Designing a minibinder for a PRC-barrel domain containing protein

The target is a PRC-barrel domain containing protein from unclassified Alphaproteobacteria.

Target sequence: MPSAKLRAATILHAFERAEAELVGKAVVLTDGKAGTVESVSLDELHGLRISIAGHDGKWPVSTIKLVQK

Starting binder: EEEEEDDDAVLKRTAALLTLAAILIRGGEEAAARYLADNDDDDLDDALELARELKEAMSPDEIDALRNPGPGVDMLSAIKSALRSIIDDDD

All structures and outcomes here are computed rather than measured, with each effect judged by comparing predicted interfaces.

The first variant carries V10A, A15V, I87T and D90E. Binder Val10 rests on target Ala14, Ala15 on target Leu48, and Ile87 on target Ala8, Ala9 and Leu12, while Asp90 grazes target Lys5. What is the net effect on binding? A predicted loss, so the starting design stays. The modelled placement of the binder is too uncertain for contacts to explain why.

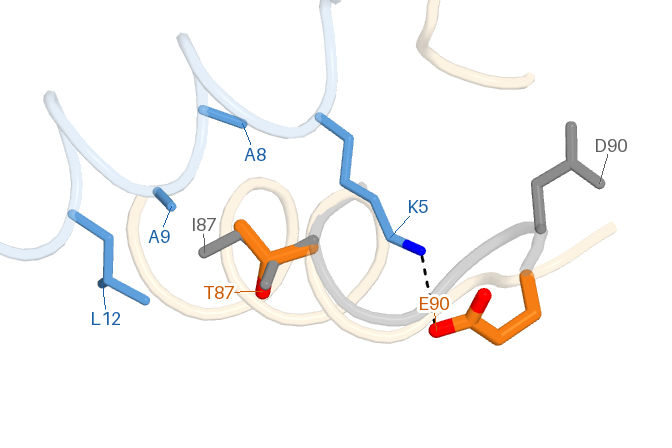
I87T and D90E beside target Lys5, Ala8, Ala9 and Leu12, with old side chains gray, new ones orange and target residues blue. Dashes in these pictures mark polar contacts in a single prediction; a bond that most other predictions lack is treated as absent in the text.

Binder Ala15 sits against target Leu48. What happens to binding with A15G alone? It probably improves, by prediction, and the change is kept. Gly15 only brushes target Phe15 and Leu48. Binder Leu11 gains contact with target Glu19 and binder Leu54 with target Ala8, though a backbone hydrogen bond to target Arg7 goes. Removing the methyl group may let the helix settle better.

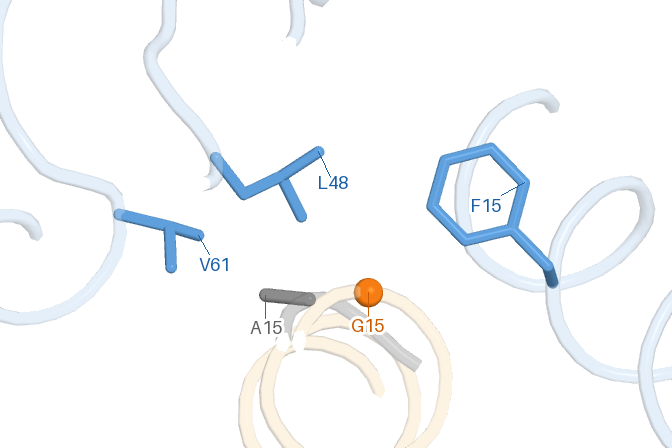
A15G beside target Phe15, Leu48 and Val61.

Binder Glu2 has no lasting contact with the target. Is E2N a gain or a loss? Seemingly neither in the prediction, so it is set aside. Asn2 finds no steady partner either, which may be why it matters little.

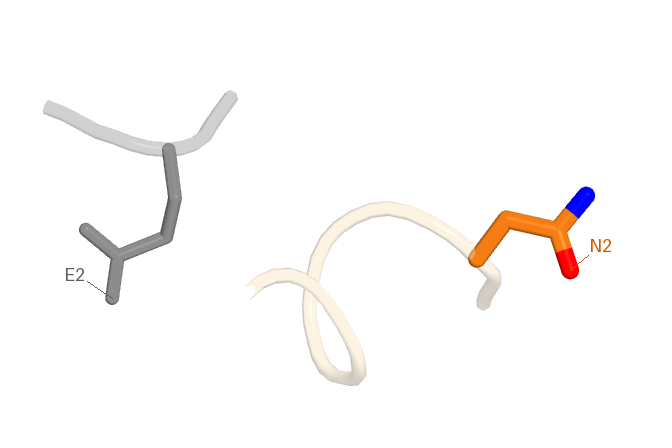
E2N, with the old binder overlaid on the new pose and no target residue near enough to draw.

Next come E1S, L17I, E53S and P60D. Binder Leu17 touches target Ile11 and Glu53 forms a salt bridge with target Arg7, while Glu1 and Pro60 lack steady partners. What happens if we go with these? Predicted binding improves, and all four carry forward. Ser53 hydrogen-bonds to Arg7, Ile17 still meets Ile11, and binder Leu54 replaces Leu50 against Ile11. This repacking may help, but no single change can take the credit.

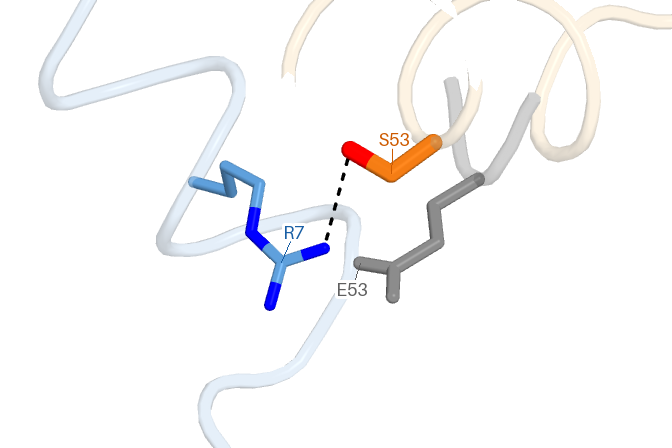
E53S beside target Arg7.

Binder Ile87 covers target Ala8, Ala9 and Leu12, while binder Glu3 has no stable contact. Is complex formation favoured or disfavoured by E3K with I87K? Neither, as modelled, and the pair is dropped. Lys87 leaves that nonpolar patch and only skims target Lys5. New contacts elsewhere, including binder Leu83 on target Ala8, may compensate.

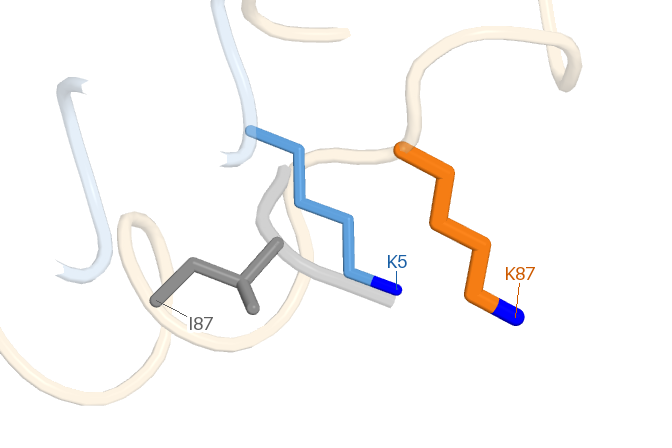
I87K near target Lys5, with the old binder overlaid on the new pose.

Binder Asp8 just reaches target Leu66, and binder Gly27 makes no regular contact. What is the net effect of D8M with G27K? A gain in computed binding, and both are kept. Met8 lies against target Leu22, Val61, Ile64 and Leu66, and Lys27 meets target Glu44. A flexible nonpolar chain plausibly suits that hydrophobic cluster better than a carboxylate, though the lysine may contribute too.

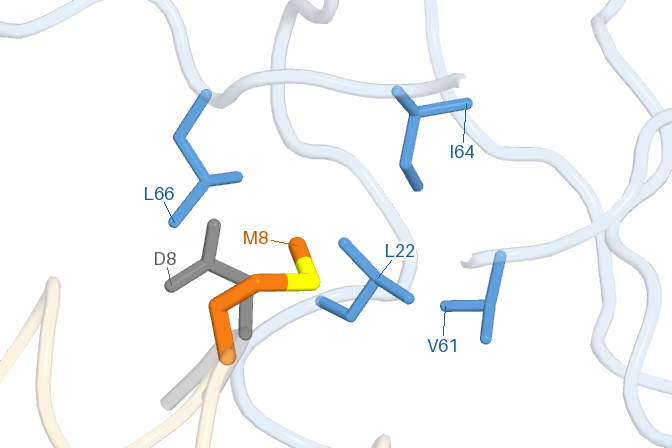
D8M beside target Leu22, Val61, Ile64 and Leu66.

Binder Asp7 touches target Ala18 and the similarly charged Glu21, and binder Asp89 has a backbone hydrogen bond to target Lys5. What happens when the binder carries D7M and D89A? Modelled binding probably improves, making this the best design so far. Met7 keeps both neighbours and adds target Leu22, while Ala89 retains the backbone bond. Less repulsion and more nonpolar contact are likely reasons.

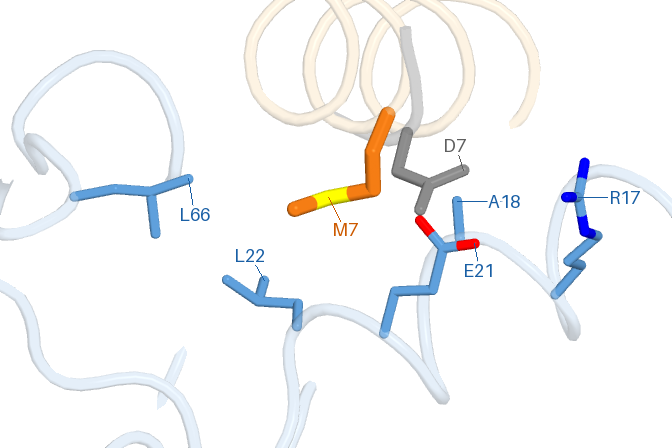
D7M beside target Ala18, Glu21 and Leu22.

Binder Arg84 pairs with target Glu16, and binder Ile86 rests on target Ala4 and Ala8. Is R84K with I86Y a gain or a loss? Seemingly a loss in predicted binding, so neither stays. Lys84 preserves the salt bridge and Tyr86 adds target Lys5, but binder Ser53 lets go of target Arg7. The bulky ring may shift the neighbouring packing, although it is not tested alone.

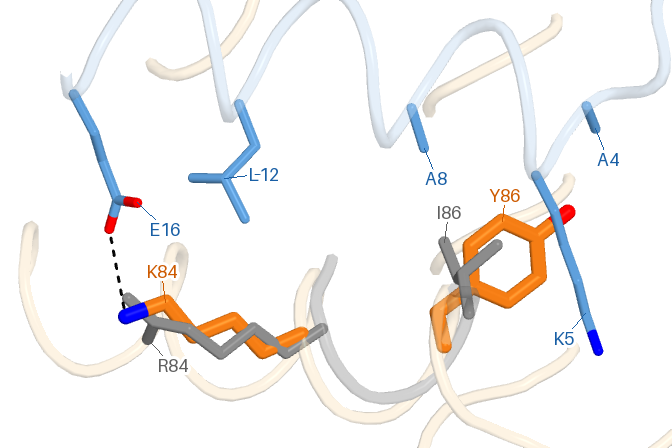
I86Y and R84K beside target Ala4, Lys5, Ala8, Leu12 and Glu16.

Another variant combines S1P, L11H, L18I and L50F. Binder Leu11 nestles among target Phe15, Ala18, Glu19, Leu48 and Val61. Binder Leu18 touches target Phe15, Leu50 touches target Arg7, and Ser1 grazes target Gln68. What happens if we make all four? Predicted binding gets far weaker, and they are discarded. His11 holds only Ala18, Ile18 moves to target Ile11 and Leu42, and Phe50 adds target Ala8 and Ile11. Losing both leucines from Phe15 may be the main cost.

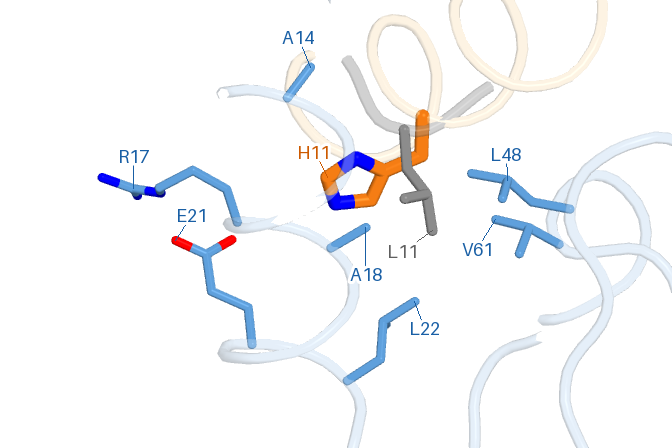
L11H beside target Ala18, Leu48 and Val61.

Binder Lys80 lies across target Leu12 and Phe15 and forms salt bridges with target Glu16 and Glu19. Binder Ala89 bonds through its backbone to target Lys5. Is complex formation favoured or disfavoured by K80E with A89L? Disfavoured, the prediction says, and neither is kept. Glu80 puts negative charge beside two glutamates, and Leu89 loses the backbone bond. Either could hurt.

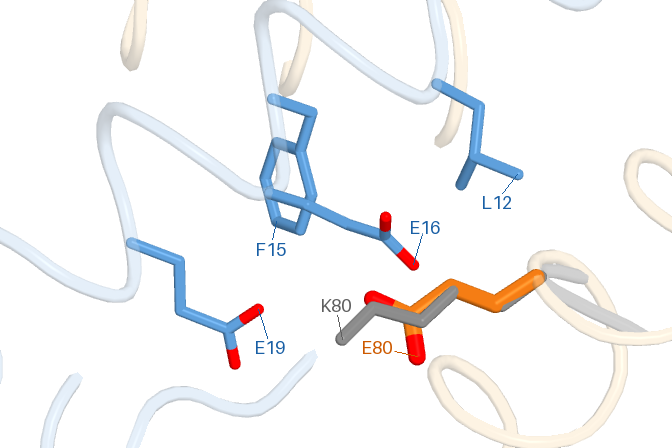
K80E beside target Leu12, Phe15, Glu16 and Glu19.

Binder Arg26 forms a salt bridge with target Glu44, while binder Glu2 still lacks a steady partner. What is the net effect of E2N with R26K? A predicted gain, and both carry forward. Lys26 keeps the bridge, binder Met8 regains target Leu22, and binder Met75 reaches target Asp43. Since E2N alone makes little difference in an earlier design, R26K is the likelier contributor, though its own contacts do not show why.

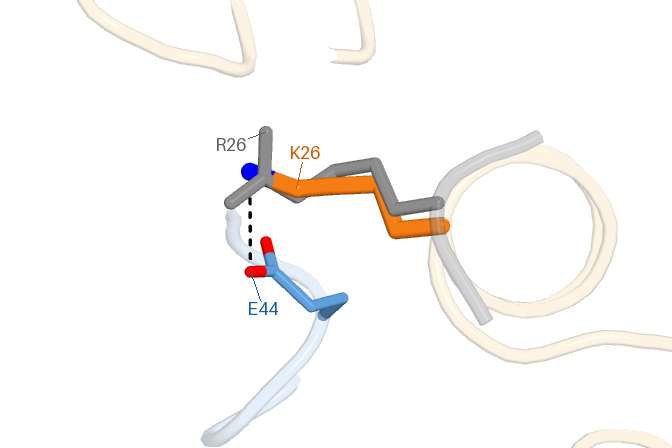
R26K beside target Glu44.

Binder Lys12 touches target Val61, and binder Lys80 still pairs with target Glu16 and Glu19. What happens when the binder carries K12D and K80E? Computed binding probably deteriorates, by a wide margin, so both lysines stay. Asp12 loses steady contact, and Glu80 again faces two acids. The repeated loss with K80E points to repulsion, perhaps compounded here by K12D.

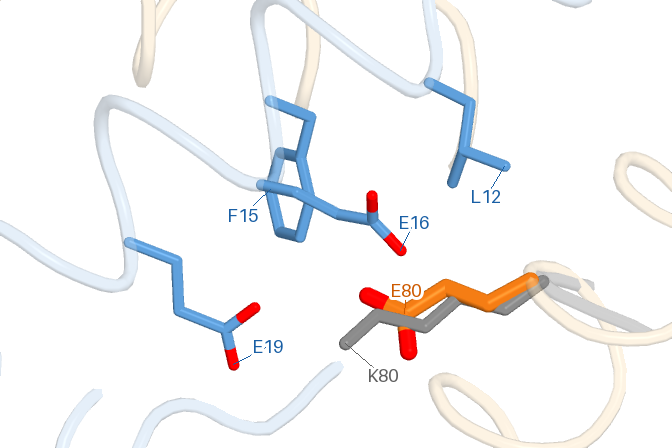
K80E with target Leu12, Phe15, Glu16 and Glu19 nearby.

Binder Ala22 lightly contacts target Glu44, as binder Ile79 does target Leu42. Is A22H with I79K a gain or a loss? Seemingly a large loss, as modelled, and both are dropped. His22 hydrogen-bonds to Glu44 and Lys79 presses on Leu42, so the new contacts do not explain it. Crowding, or a charge against a nonpolar side chain, might be responsible.

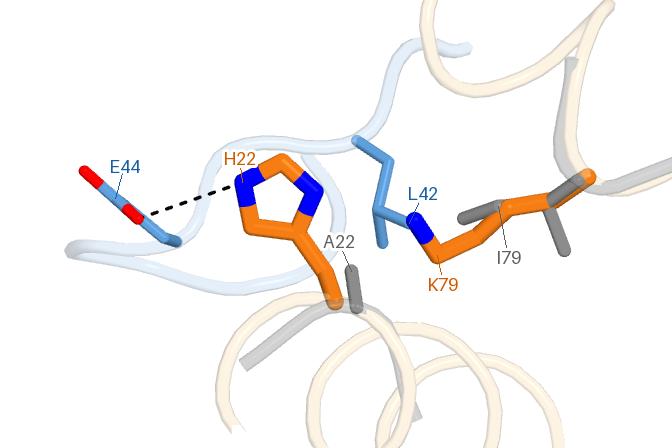
A22H and I79K beside target Leu42 and Glu44.

Binder Met75 touches target Leu42 and Asp43, and binder Leu76 fits against target Phe15, Val40, Ser41 and Leu42. What happens if we go with M75T and L76I? Binding is expected to weaken, so the best design so far stands. Ile76 keeps the same partners, but Thr75 no longer reaches Asp43. Both new residues branch near the backbone, which may suit this helix less well.

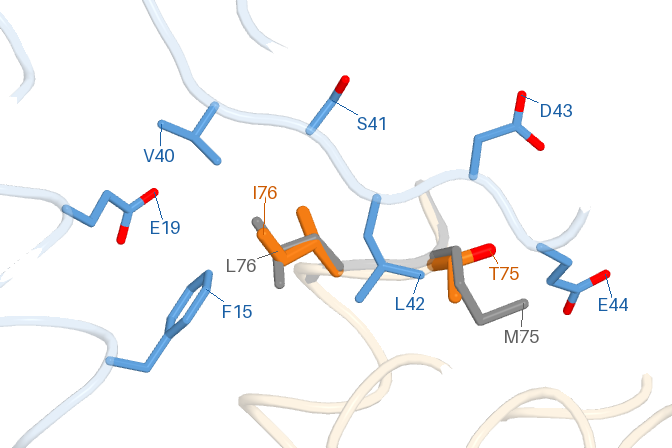
L76I and M75T beside target Phe15, Val40, Ser41, Leu42 and Asp43.

Neither Glu3 nor Asp90 of the binder now holds a steady target contact. Is complex formation favoured or disfavoured by E3M with D90P? Neither, by prediction, and they are not adopted. Met3 finds no lasting partner and Pro90 only brushes target Lys5, suggesting that both positions are peripheral.

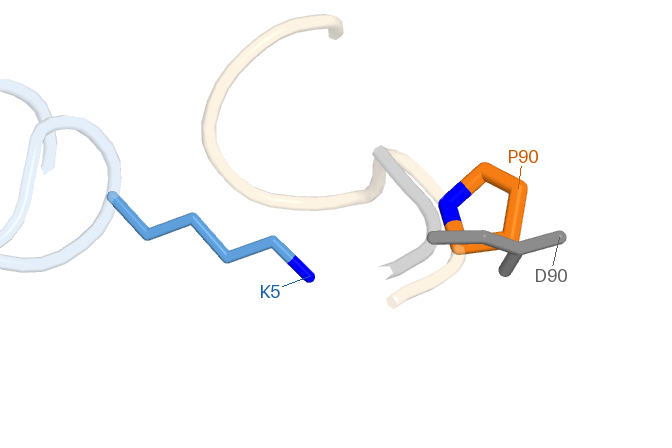
D90P beside target Lys5.

Now consider E4D, L11R, I79F and K80L. Binder Glu4 touches target Lys25 and Leu66, and binder Leu11 meets target Phe15, Ala18, Glu19 and Leu48. Binder Ile79 grazes target Leu42, and Lys80 bridges to target Glu16 and Glu19. What is the net effect? A large predicted loss, and none is kept. Arg11 leaves Phe15 and Leu48 and pairs with target Glu21, Leu80 cannot form salt bridges, and Asp4 loses contact. One new ion pair apparently cannot repay those losses.

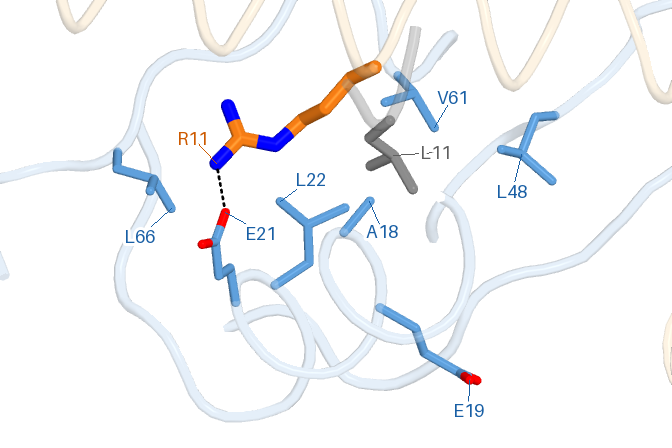
L11R beside target Ala18, Glu21, Leu22, Leu48 and Val61.

Binder Met8 rests on target Leu22, Ile64 and Leu66, while binder Leu11, Leu76 and Lys80 surround target Phe15. What happens when the binder carries M8Y, L11Y, L76W and K80H? Predicted binding probably deteriorates sharply, and the variant is dropped. Tyr8 hydrogen-bonds to the Ile64 backbone, but Tyr11 leaves Phe15, Trp76 loses target Val40, and His80 trades the salt bridges for a hydrogen bond to target Glu16. The rings may fit poorly where slimmer chains sit.

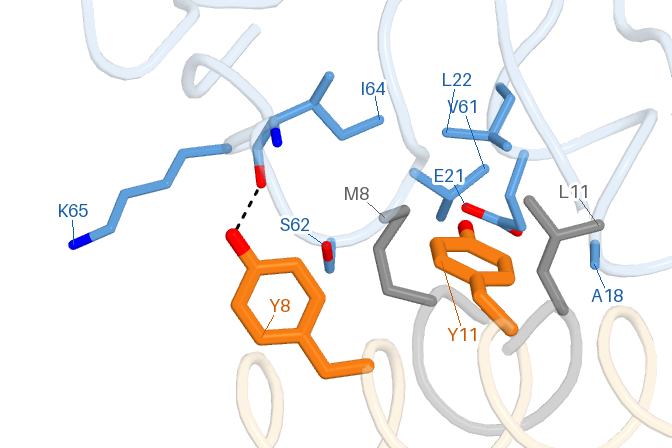
L11Y and M8Y beside target Ala18, Leu22, Val61, Ile64 and Lys65.

The best design overall carries E1S, E2N, D7M, D8M, A15G, L17I, R26K, G27K, E53S, P60D and D89A. It has a confidently modelled interface and is predicted to bind far better than the start.

Final binder: SNEEEDMMAVLKRTGAILTLAAILIKKGEEAAARYLADNDDDDLDDALELARSLKEAMSDDEIDALRNPGPGVDMLSAIKSALRSIIDADD

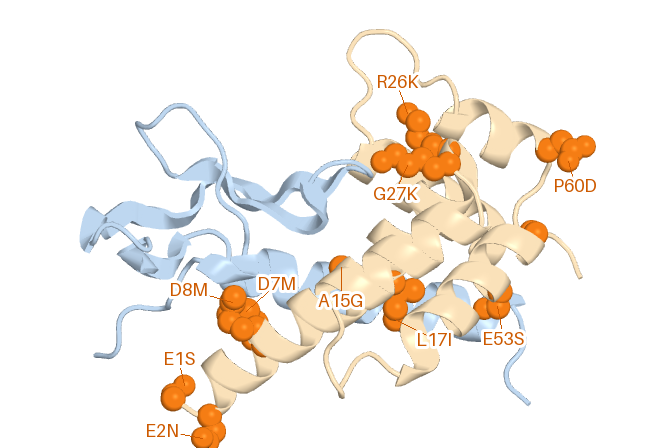
The final complex, with the target pale blue, the binder pale orange and side chains that differ from the start as orange spheres.

Against this target, the predictions favour nonpolar, nonaromatic side chains at the centre of the interface: binder Leu11, Leu18 and Leu76 around target Phe15, binder Met75 on target Leu42, and binder Met7 and Met8 around target Leu22. Binder position 15 does best as glycine among the residues tried. Around this core, they favour positive binder residues facing target acids, with Lys80 at Glu16 and Glu19, Arg84 at Glu16, and Lys26 at Glu44, along with a hydrogen bond from binder Ser53 to target Arg7.

The predictions argue against replacing binder Lys80, putting polar or aromatic residues at position 11, or adding bulk at positions 22 and 86, although all of these warnings come from combined changes. An extra hydrogen bond or salt bridge seems a poor trade when it costs packing on target Phe15.